The target was the epsilon chain of bacterial ATP synthase.

Target sequence: MSETQITDTFDFELVSPERKLMSEKAWQVTVPGEEGNFGVRAGHSSLVSSIRPGLVEIVSNQGDAPTKIFIAGGFADVTASNCTILAEEALKFEELDRVEIEKEVSGLENKLSETKDDIETARYTKQLDLAKAKLTAVTGALAA

Starting nanobody, numbered sequentially along the chain: EVQLVESGGGLVQAGGSLRLSCVASGITLGDHIMAWYRQPPGNERDWVATIHRKIPMYADSVKGRFTVSRDNAKNTLYLQMNSLEPEDTATYYCWDITNDIWGQGTLVTVSS

Modelled complex:
């Protein structure tokens, strides 16, 4: 009776506009908060944080490989025993296609160089930031 | 029995406002994750807004015009719809995502 790590889990939920995507116990969840990545474990202080586009990593039990999910944005609502992510869009890491993402980035950069309308500039900029975040996630490298 | 009942729909001119209500019975909404969806005539259901505690999220098509809120004392979810356009015509549904329970819907018709 020496296992204590399993008792240090918390409830994790990932919810998208269409459904509850995940509902499970987790040992740790890493969140790309707007002020930097942060880790959530059982007993974490209460907080609400905006999520930058990026990877959420879920570790079910200590020592497990993480499940990686790309989140396009949303909010994390954290308490001592719960972490709920309200995602605008969520994709499994394995669904990210580097070649298509690179095409998307190039296409958006071209559109931005041609656009002078403030509304369209803002829209393309948001789309480009998202595409670059997907590219960073799939390549595992920080943008230089 | 758990029920969600929407009300407040009706006919309104473009530019107008409506407030939809979703009253829960047989369950306390509390911290439940709640949402509004809409189904335009002849189309699939589209997400409108979601709220968890005090944190709302909105579809791009309604940001700045619609506000989701809840009143836990009245066990009621609200959708305030301003600056309505004909494209907002749909049956609006309340959804308790936490329990996966839907209301029956309330029709909103926006005339030009």
């Amino acid at each position: 009776m020496s296992e204590t790590q399993i008792t240090d889990t918390f409830d994790f939920e990932l919810v998208s506009p269409e459904r509850k995507l995940m509902s499970e116990k987790a040992w740790q969840v890493t969140v790309p908060g707007e002020e930097g990545n942060f880790g959530v474990r059982a007993g974490h202080s209460s907080l609400v944080s905006s999520i930058r586009p990026g990877l959420v990593e879920i570790v079910s039990n200590q020592g497990d490989a993480p499940t990686k999910i790309f989140i396009a944005g949303g909010f994390a609502d954290v308490t001592a025993s719960n972490c709920t992510i309200l995602a605008e869009e969520a994709l499994k890491f394995e669904e990210l296609d580097r070649v298509e993402i690179e095409k998307e980035v190039s296409g958006l950069e071209n559109k931005l160089s041609e656009t002078k309308d403030d509304i369209e500039t803002a829209r393309y900029t948001k789309q480009l930031d998202l595409a670059k975040a997907k590219l960073t996630a799939v390549t595992g490298a920080l943008a230089a | 029995e758990v029920q969600l009942v929407e009300s407040g729909g009706g006919l309104v001119q473009a530019g107008g406002s409506l407030r939809l209500s979703c009253v829960a019975s047989g369950i306390t909404l509390g911290d439940h994750i709640m949402a509004w969806y809409r189904q335009p005539p002849g189309n699939e259901r589209d997400w409108v807004a979601t709220i968890h505690r005090k944190i709302p999220m909105y579809a791009d098509s309604v940001k700045g015009r619609f506000t989701v809120s809840r009143d836990n004392a009245k066990n009621t979810l609200y959708l305030q719809m301003n600056s309505l356009e004909p494209e907002d015509t749909a049956t609006y549904y309340c959804w308790d995502i936490t329990n996966d329970i839907w209301g029956q819907g309330t029709l909103v018709t926006v005339s030009s």

All structures and changes in binding were predicted by computation, and none was checked experimentally.

The first mutant, Arg53Leu with Thr98Ile, was predicted to impair binding. In the starting nanobody, Arg53 of CDR2 formed a salt bridge with target Asp77, while Thr98 of CDR3 only grazed target Lys20. Leucine cannot pair with a carboxylate, which may explain the loss, but the mutant could not be placed reliably on the target and neither mutation was tested alone. The starting design remained the parent.

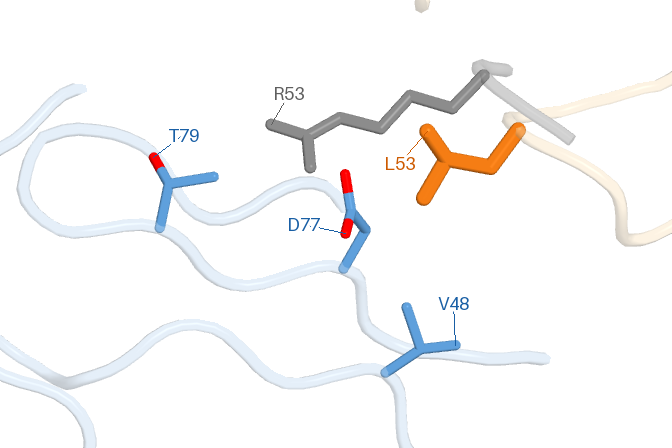
Arg53Leu, with the old side chain in gray, the new one in orange, and target Val48, Asp77 and Thr79 in blue. Each close-up shows one of several predicted models, with close polar atoms joined by dashes; a bond that most other predictions lack is treated as absent in the text.

Arg53Asp combined with Ile97Ser lowered predicted affinity. The first mutation put a negative charge where arginine had paired with target Asp77, and the second removed a hydrophobic CDR3 side chain that rested on target Val15. Charge repulsion and lost packing were both plausible causes, although no dependable model of the complex emerged. Neither mutation was kept.

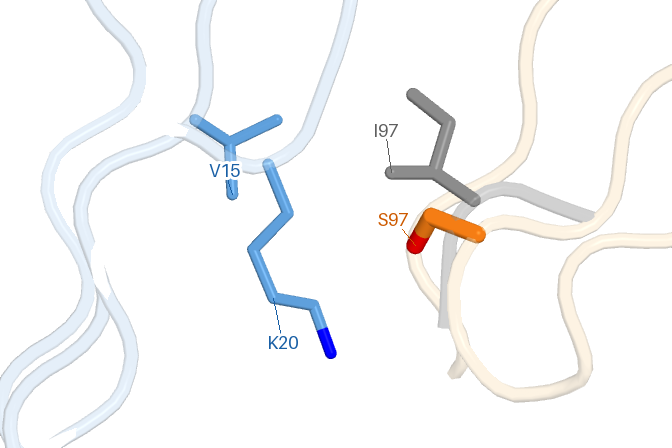
Ile97Ser beside target Val15 and Lys20, with the mutant superimposed on the parent's pose.

Pro56Thr, made alone, was predicted to stabilize the complex. This CDR2 position brushed target Phe75 both before and after the mutation, so the contacts did not explain the gain. Proline restricts the backbone, and replacing it may have let the loop settle more comfortably. The mutant became the parent.

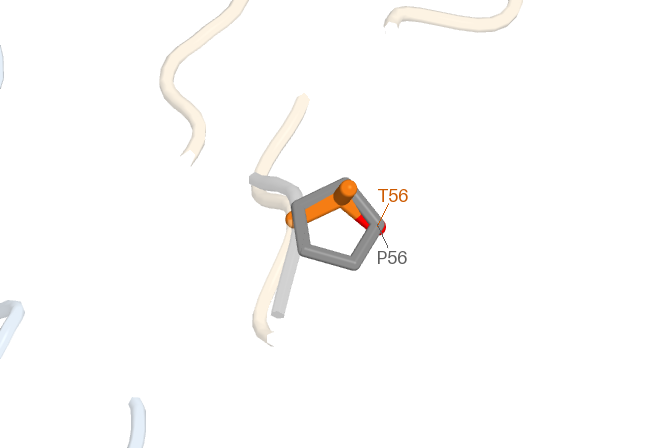
Pro56Thr, with no target residue near enough to be drawn.

A mutant carrying His52Tyr and Lys54Gly underperformed the parent in silico. In the parent's CDR2, His52 lay against target Thr84 and Leu86, whereas Lys54 had no lasting contact. The mutant's binding mode was uncertain, leaving it open whether the larger ring, the flexibility of glycine or the loss of positive charge was responsible. The parent was retained.

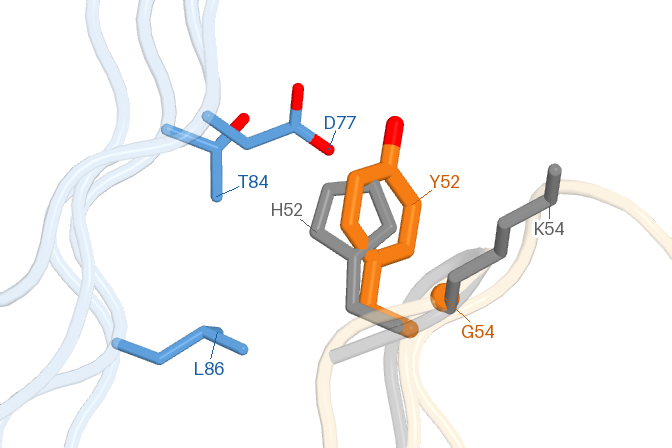
His52Tyr and Lys54Gly overlaid on the parent's pose, with target Asp77, Thr84 and Leu86.

Lys54Arg together with Ile97Tyr was predicted to improve binding. In this parent, Ile97 only skimmed target Lys20, but tyrosine packed against both Val15 and Lys20 of the target. An aromatic ring offers a broad surface to a valine and to the aliphatic stem of a lysine. Arg54 made light contact with target Leu47, Val48 and Asp77, where lysine had no steady partner. Either mutation or both may have outweighed the loss of a hydrogen bond from framework Tyr37 to the backbone of target Glu18. Both were carried forward.

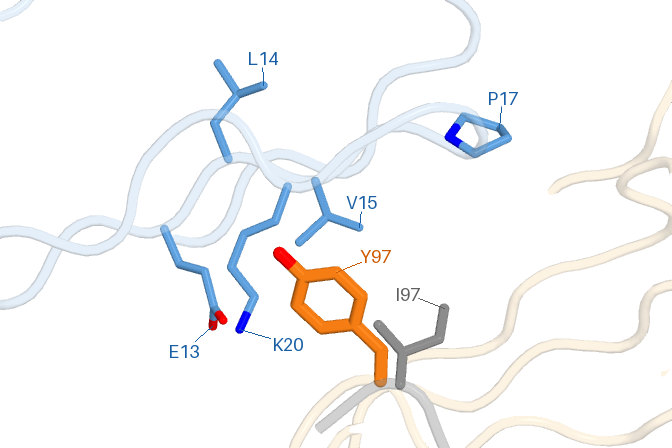
Ile97Tyr among target Glu13, Leu14, Val15, Pro17 and Lys20.

With Ile33Leu and Ile55Asn, predicted affinity fell sharply. Ile33 of CDR1 had touched target Val15 and Leu86, and Ile55 of CDR2 had nestled among target Val48, Phe75, Asp77 and Leu86. A polar amide probably suited that largely hydrophobic patch poorly, and leucine's different branching may also have mattered. No reliable complex was obtained, and the pair was discarded.

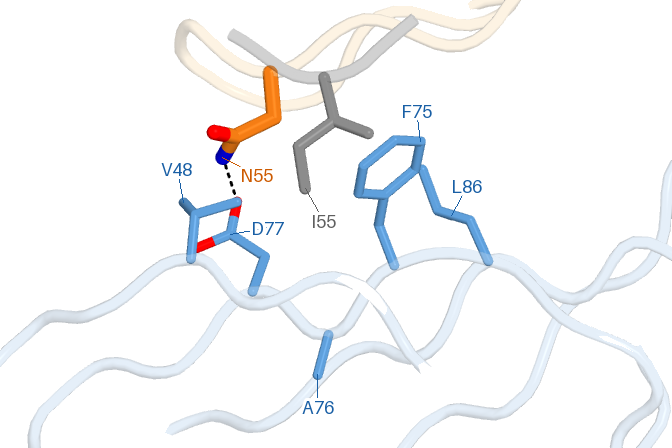
Ile55Asn with target Val48, Phe75, Ala76, Asp77 and Leu86.

The Ile33Gly and Thr56His mutant was expected to be a weaker binder than the parent. Glycine, having no side chain, gave up the packing of Ile33 on target Val15 and Leu86, and His56 lacked threonine's faint contact with target Phe75. Binder Met57 also lost contact with target Ala87, while binder Lys63 moved away from the like charge of target Lys126. Reduced hydrophobic packing seemed the likeliest cost, though the two mutations were not separated. Neither was retained.

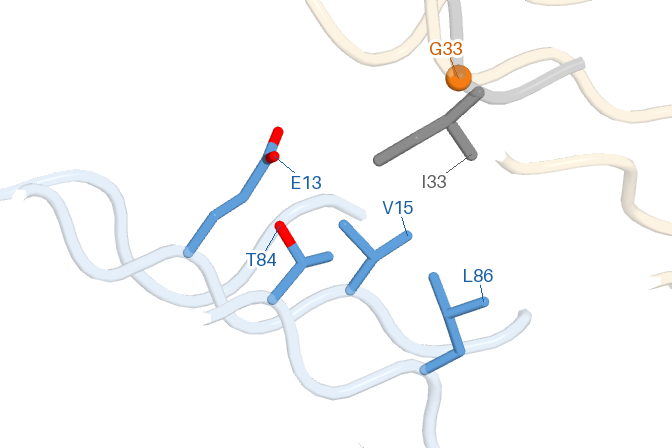
Ile33Gly with target Glu13, Val15, Thr84 and Leu86.

His52Tyr paired with Trp95Arg raised predicted affinity greatly. Tyr52 preserved histidine's packing on target Asp77, Thr84 and Leu86 and added a hydrogen bond to Thr84, as befits a hydroxyl-bearing ring on a partly polar surface. In CDR3, Arg95 lightly touched target Pro17 and Glu18, where this parent's tryptophan had no steady contact, and its charge may have complemented the glutamate. Binder Tyr97 gained a hydrogen bond to the backbone of target Ser16, while binder Met57 lost its contact with target Ala87.

His52Tyr had underperformed earlier alongside Lys54Gly, so its value may have depended on its surroundings, or the accompanying mutations may have decided both outcomes. Tyr52 and Arg95 entered the parent together.

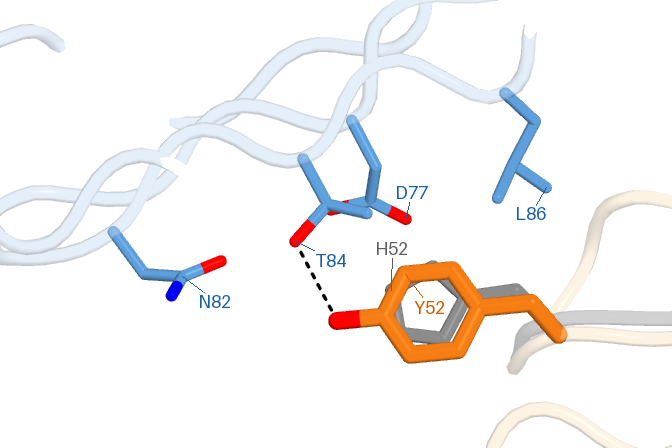
His52Tyr with target Asp77, Asn82, Thr84 and Leu86.

Arg54Lys with Tyr97Ile was predicted to destabilize the complex severely. In the new parent, Tyr97 lay along target Val15, Ser16, Pro17, Arg19 and Lys20, hydrogen bonding to the backbone of Ser16, Arg19 and Lys20. Isoleucine kept only the Val15 contact. Arg54 had packed on target Val48 and formed a salt bridge with target Asp77, and lysine sustained neither interaction despite having the same charge. Both losses could have contributed, and the parent stood.

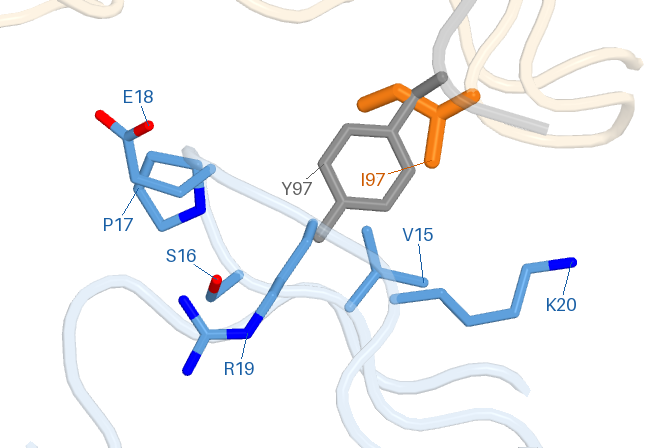
Tyr97Ile beside the target segment from Val15 to Lys20.

The combination of Tyr52His and Tyr97Thr underperformed by a wide margin in silico. His52 formed a hydrogen bond with target Glu13 in place of tyrosine's contacts, and the short Thr97 merely grazed target Pro17, Glu18 and Arg19. CDR2 also changed partners: Arg53 left target Asp77 for Glu13 and Thr84, and Arg54 bonded to target Ser46. Binder Ile33 and Ile55 lost their packing on target Leu86 and Val48, respectively. The new polar contacts apparently did not compensate, and the mutant was set aside.

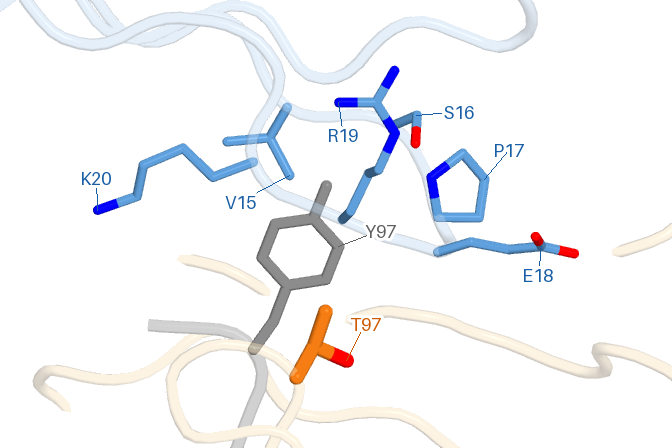
Tyr97Thr with target residues Val15 through Lys20.

Arg54Leu and Tyr97Thr together were predicted to impair binding markedly. Leucine might still have packed on target Val48, but it could not reproduce arginine's salt bridge to target Asp77. Threonine has a hydroxyl, yet probably lacked the reach to bond to the target backbone as tyrosine did. These remained inferences, because the mutant had no well-defined placement. The parent was unchanged.

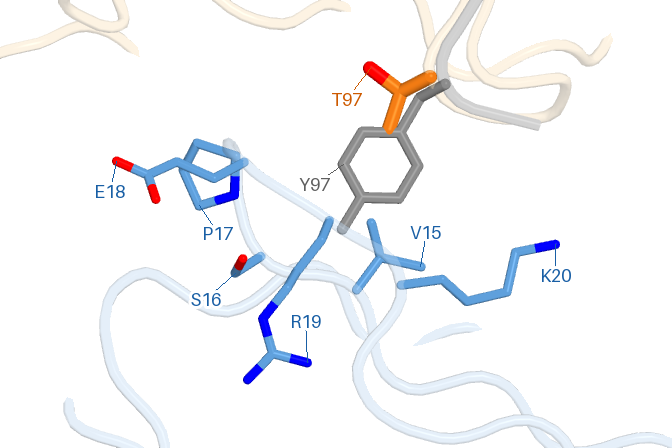
Tyr97Thr next to target Val15, Ser16, Pro17, Glu18, Arg19 and Lys20.

The single mutation Ile55Trp caused a large drop in predicted affinity. Isoleucine had fitted against target Val48, Phe75 and Leu86, and with tryptophan no trustworthy complex was found. The indole was probably too bulky for the space. Taken with the earlier asparagine mutant, this suggested that the site called for moderate size as well as hydrophobicity. Ile55 stayed.

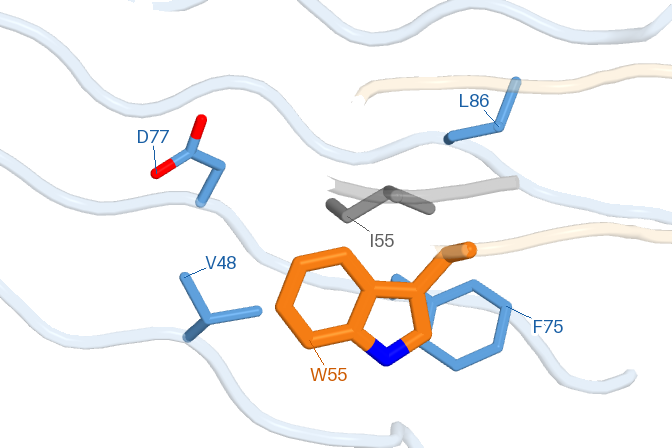
Ile55Trp with target Val48, Phe75, Asp77 and Leu86.

A nanobody bearing Ile33Val and Tyr97Arg was expected to be a much weaker binder. Valine shortened the side chain that met target Val15 and Leu86. Arginine replaced the aromatic ring with a positive charge near target Arg19 and Lys20, where repulsion was possible. The modelled complex was too uncertain to confirm either effect, and both mutations were dropped.

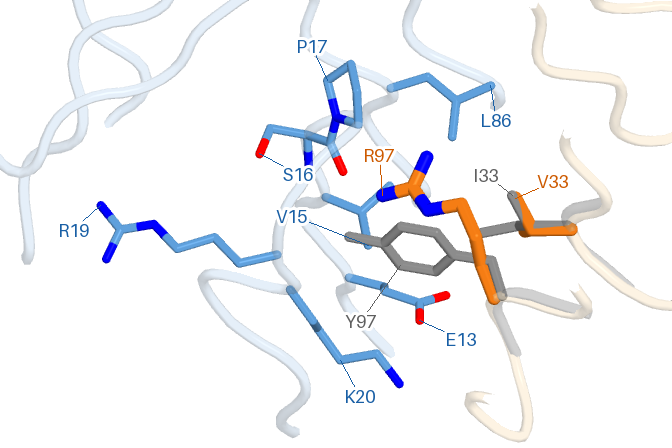
Tyr97Arg and Ile33Val superimposed on the parent's pose, with target Glu13, Val15, Ser16, Pro17, Arg19, Lys20 and Leu86.

For Arg53Gln with Tyr97Leu, predicted affinity fell steeply. Neutral Gln53 lost the salt bridge to target Asp77 and found no steady partner. Leu97 packed only on target Arg19, and its side chain could form no hydrogen bonds. New bonds from binder Arg95 to the backbone of target Glu18, and from the backbone of binder Thr98 to target Lys20, seemed insufficient to make up the difference. The parent was kept.

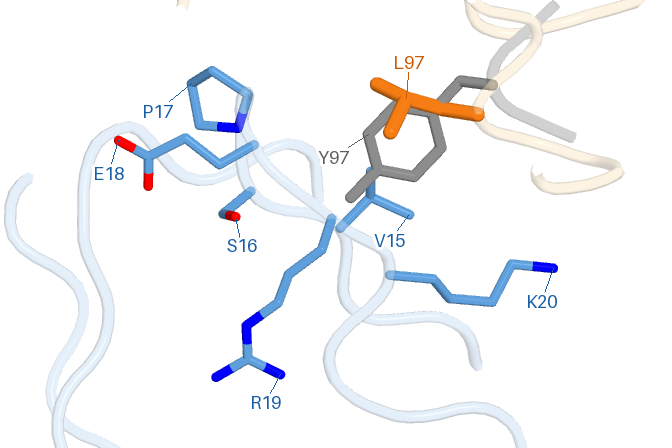
Tyr97Leu against the target stretch from Val15 to Lys20.

Tyr97Ile on its own was predicted to destabilize the complex strongly. Isoleucine retained the contact with target Val15 but lost the rest of tyrosine's packing and its hydrogen bonds to the target backbone. Binder Ile33 also slipped off target Leu86. This mutant isolated position 97, showing that the exchange was costly in the model even with Arg54 intact. Hydrophobicity alone apparently could not replace the ring and its hydroxyl, and Tyr97 was retained.

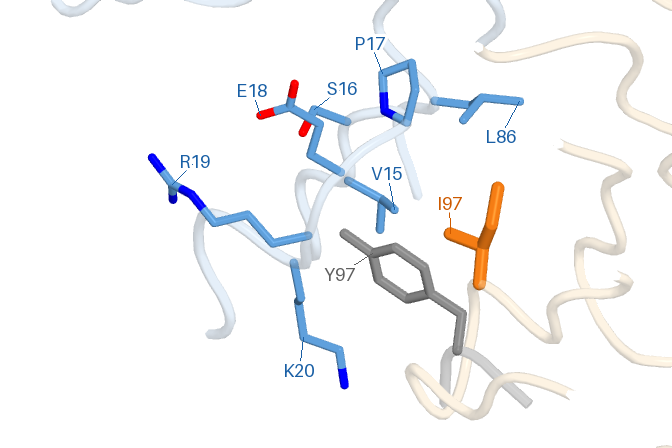
Tyr97Ile with target Val15 through Lys20, and Leu86.

Arg95Leu combined with Tyr97Leu substantially underperformed the parent in silico. Leu95 gave up arginine's light contacts with target Pro17 and Glu18, and Leu97 only skimmed the target from Val15 to Arg19. Binder Tyr37 regained its hydrogen bond to the backbone of target Glu18. Losing tyrosine could plausibly account for the result, so the worth of Arg95 remained unclear. Neither mutation was adopted.

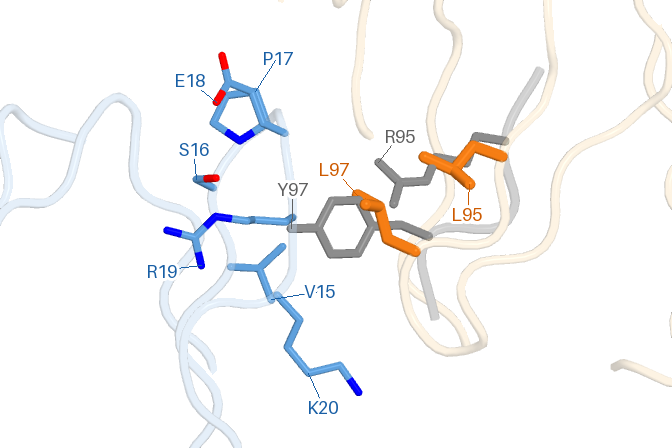
Tyr97Leu and Arg95Leu with target residues Val15 through Lys20.

Arg53His with Tyr97Thr was predicted to impair binding greatly. His53 rested on target Thr84 instead of pairing with target Asp77, and Thr97 packed on target Glu18 without tyrosine's hydrogen bonds. Binder Tyr52 left target Asp77 and Leu86 and bonded to Glu13, binder Ile33 exchanged target Leu86 for Lys20, and binder Thr50 came against Leu86. This rearrangement appeared to be a poor substitute for the lost interactions, and the mutant was not kept.

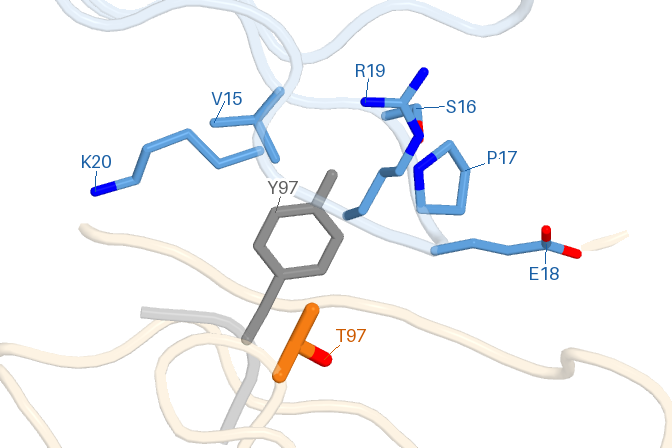
Tyr97Thr alongside the target segment spanning Val15 to Lys20.

The best design overall was therefore the parent carrying His52Tyr, Lys54Arg, Pro56Thr, Trp95Arg and Ile97Tyr. It was expected to be a far stronger binder than the starting nanobody, and its interface was modelled with confidence.

Final sequence: EVQLVESGGGLVQAGGSLRLSCVASGITLGDHIMAWYRQPPGNERDWVATIYRRITMYADSVKGRFTVSRDNAKNTLYLQMNSLEPEDTATYYCRDYTNDIWGQGTLVTVSS

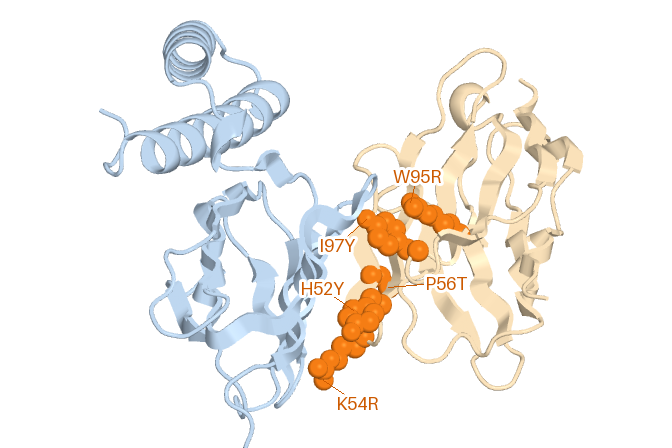
The whole final complex, with the target in pale blue, the binder in pale orange and the side chains that differ from the start as orange spheres.

The predictions favored a binder that engaged two parts of this target. At the strand and loop from target Val15 to Lys20, the clearest preference was for tyrosine at binder position 97, which packed along the segment and hydrogen bonded to its backbone. Framework Tyr37 and Trp47 added contacts at target Pro17. On the strands bearing target Val15, Val48, Phe75 and Leu86, the favored binder side chains were hydrophobic and of moderate size: Ile33, Ile55 and Met57, the last of which was never varied. Beside them, binder Tyr52 combined packing with a hydrogen bond to target Thr84, and binder Arg53 and Arg54 paired with target Asp77, although these positions were tested only in double mutants. At the margins, binder Thr56 was preferred to proline, and binder Arg95 was supported only as part of a pair.

The predictions argued most directly against isoleucine at binder position 97 and tryptophan at 55. With less certainty about individual mutations, they also disfavored the other replacements tried for Tyr97, a polar residue at 55, smaller or differently branched residues at 33, and removal of either arginine facing target Asp77.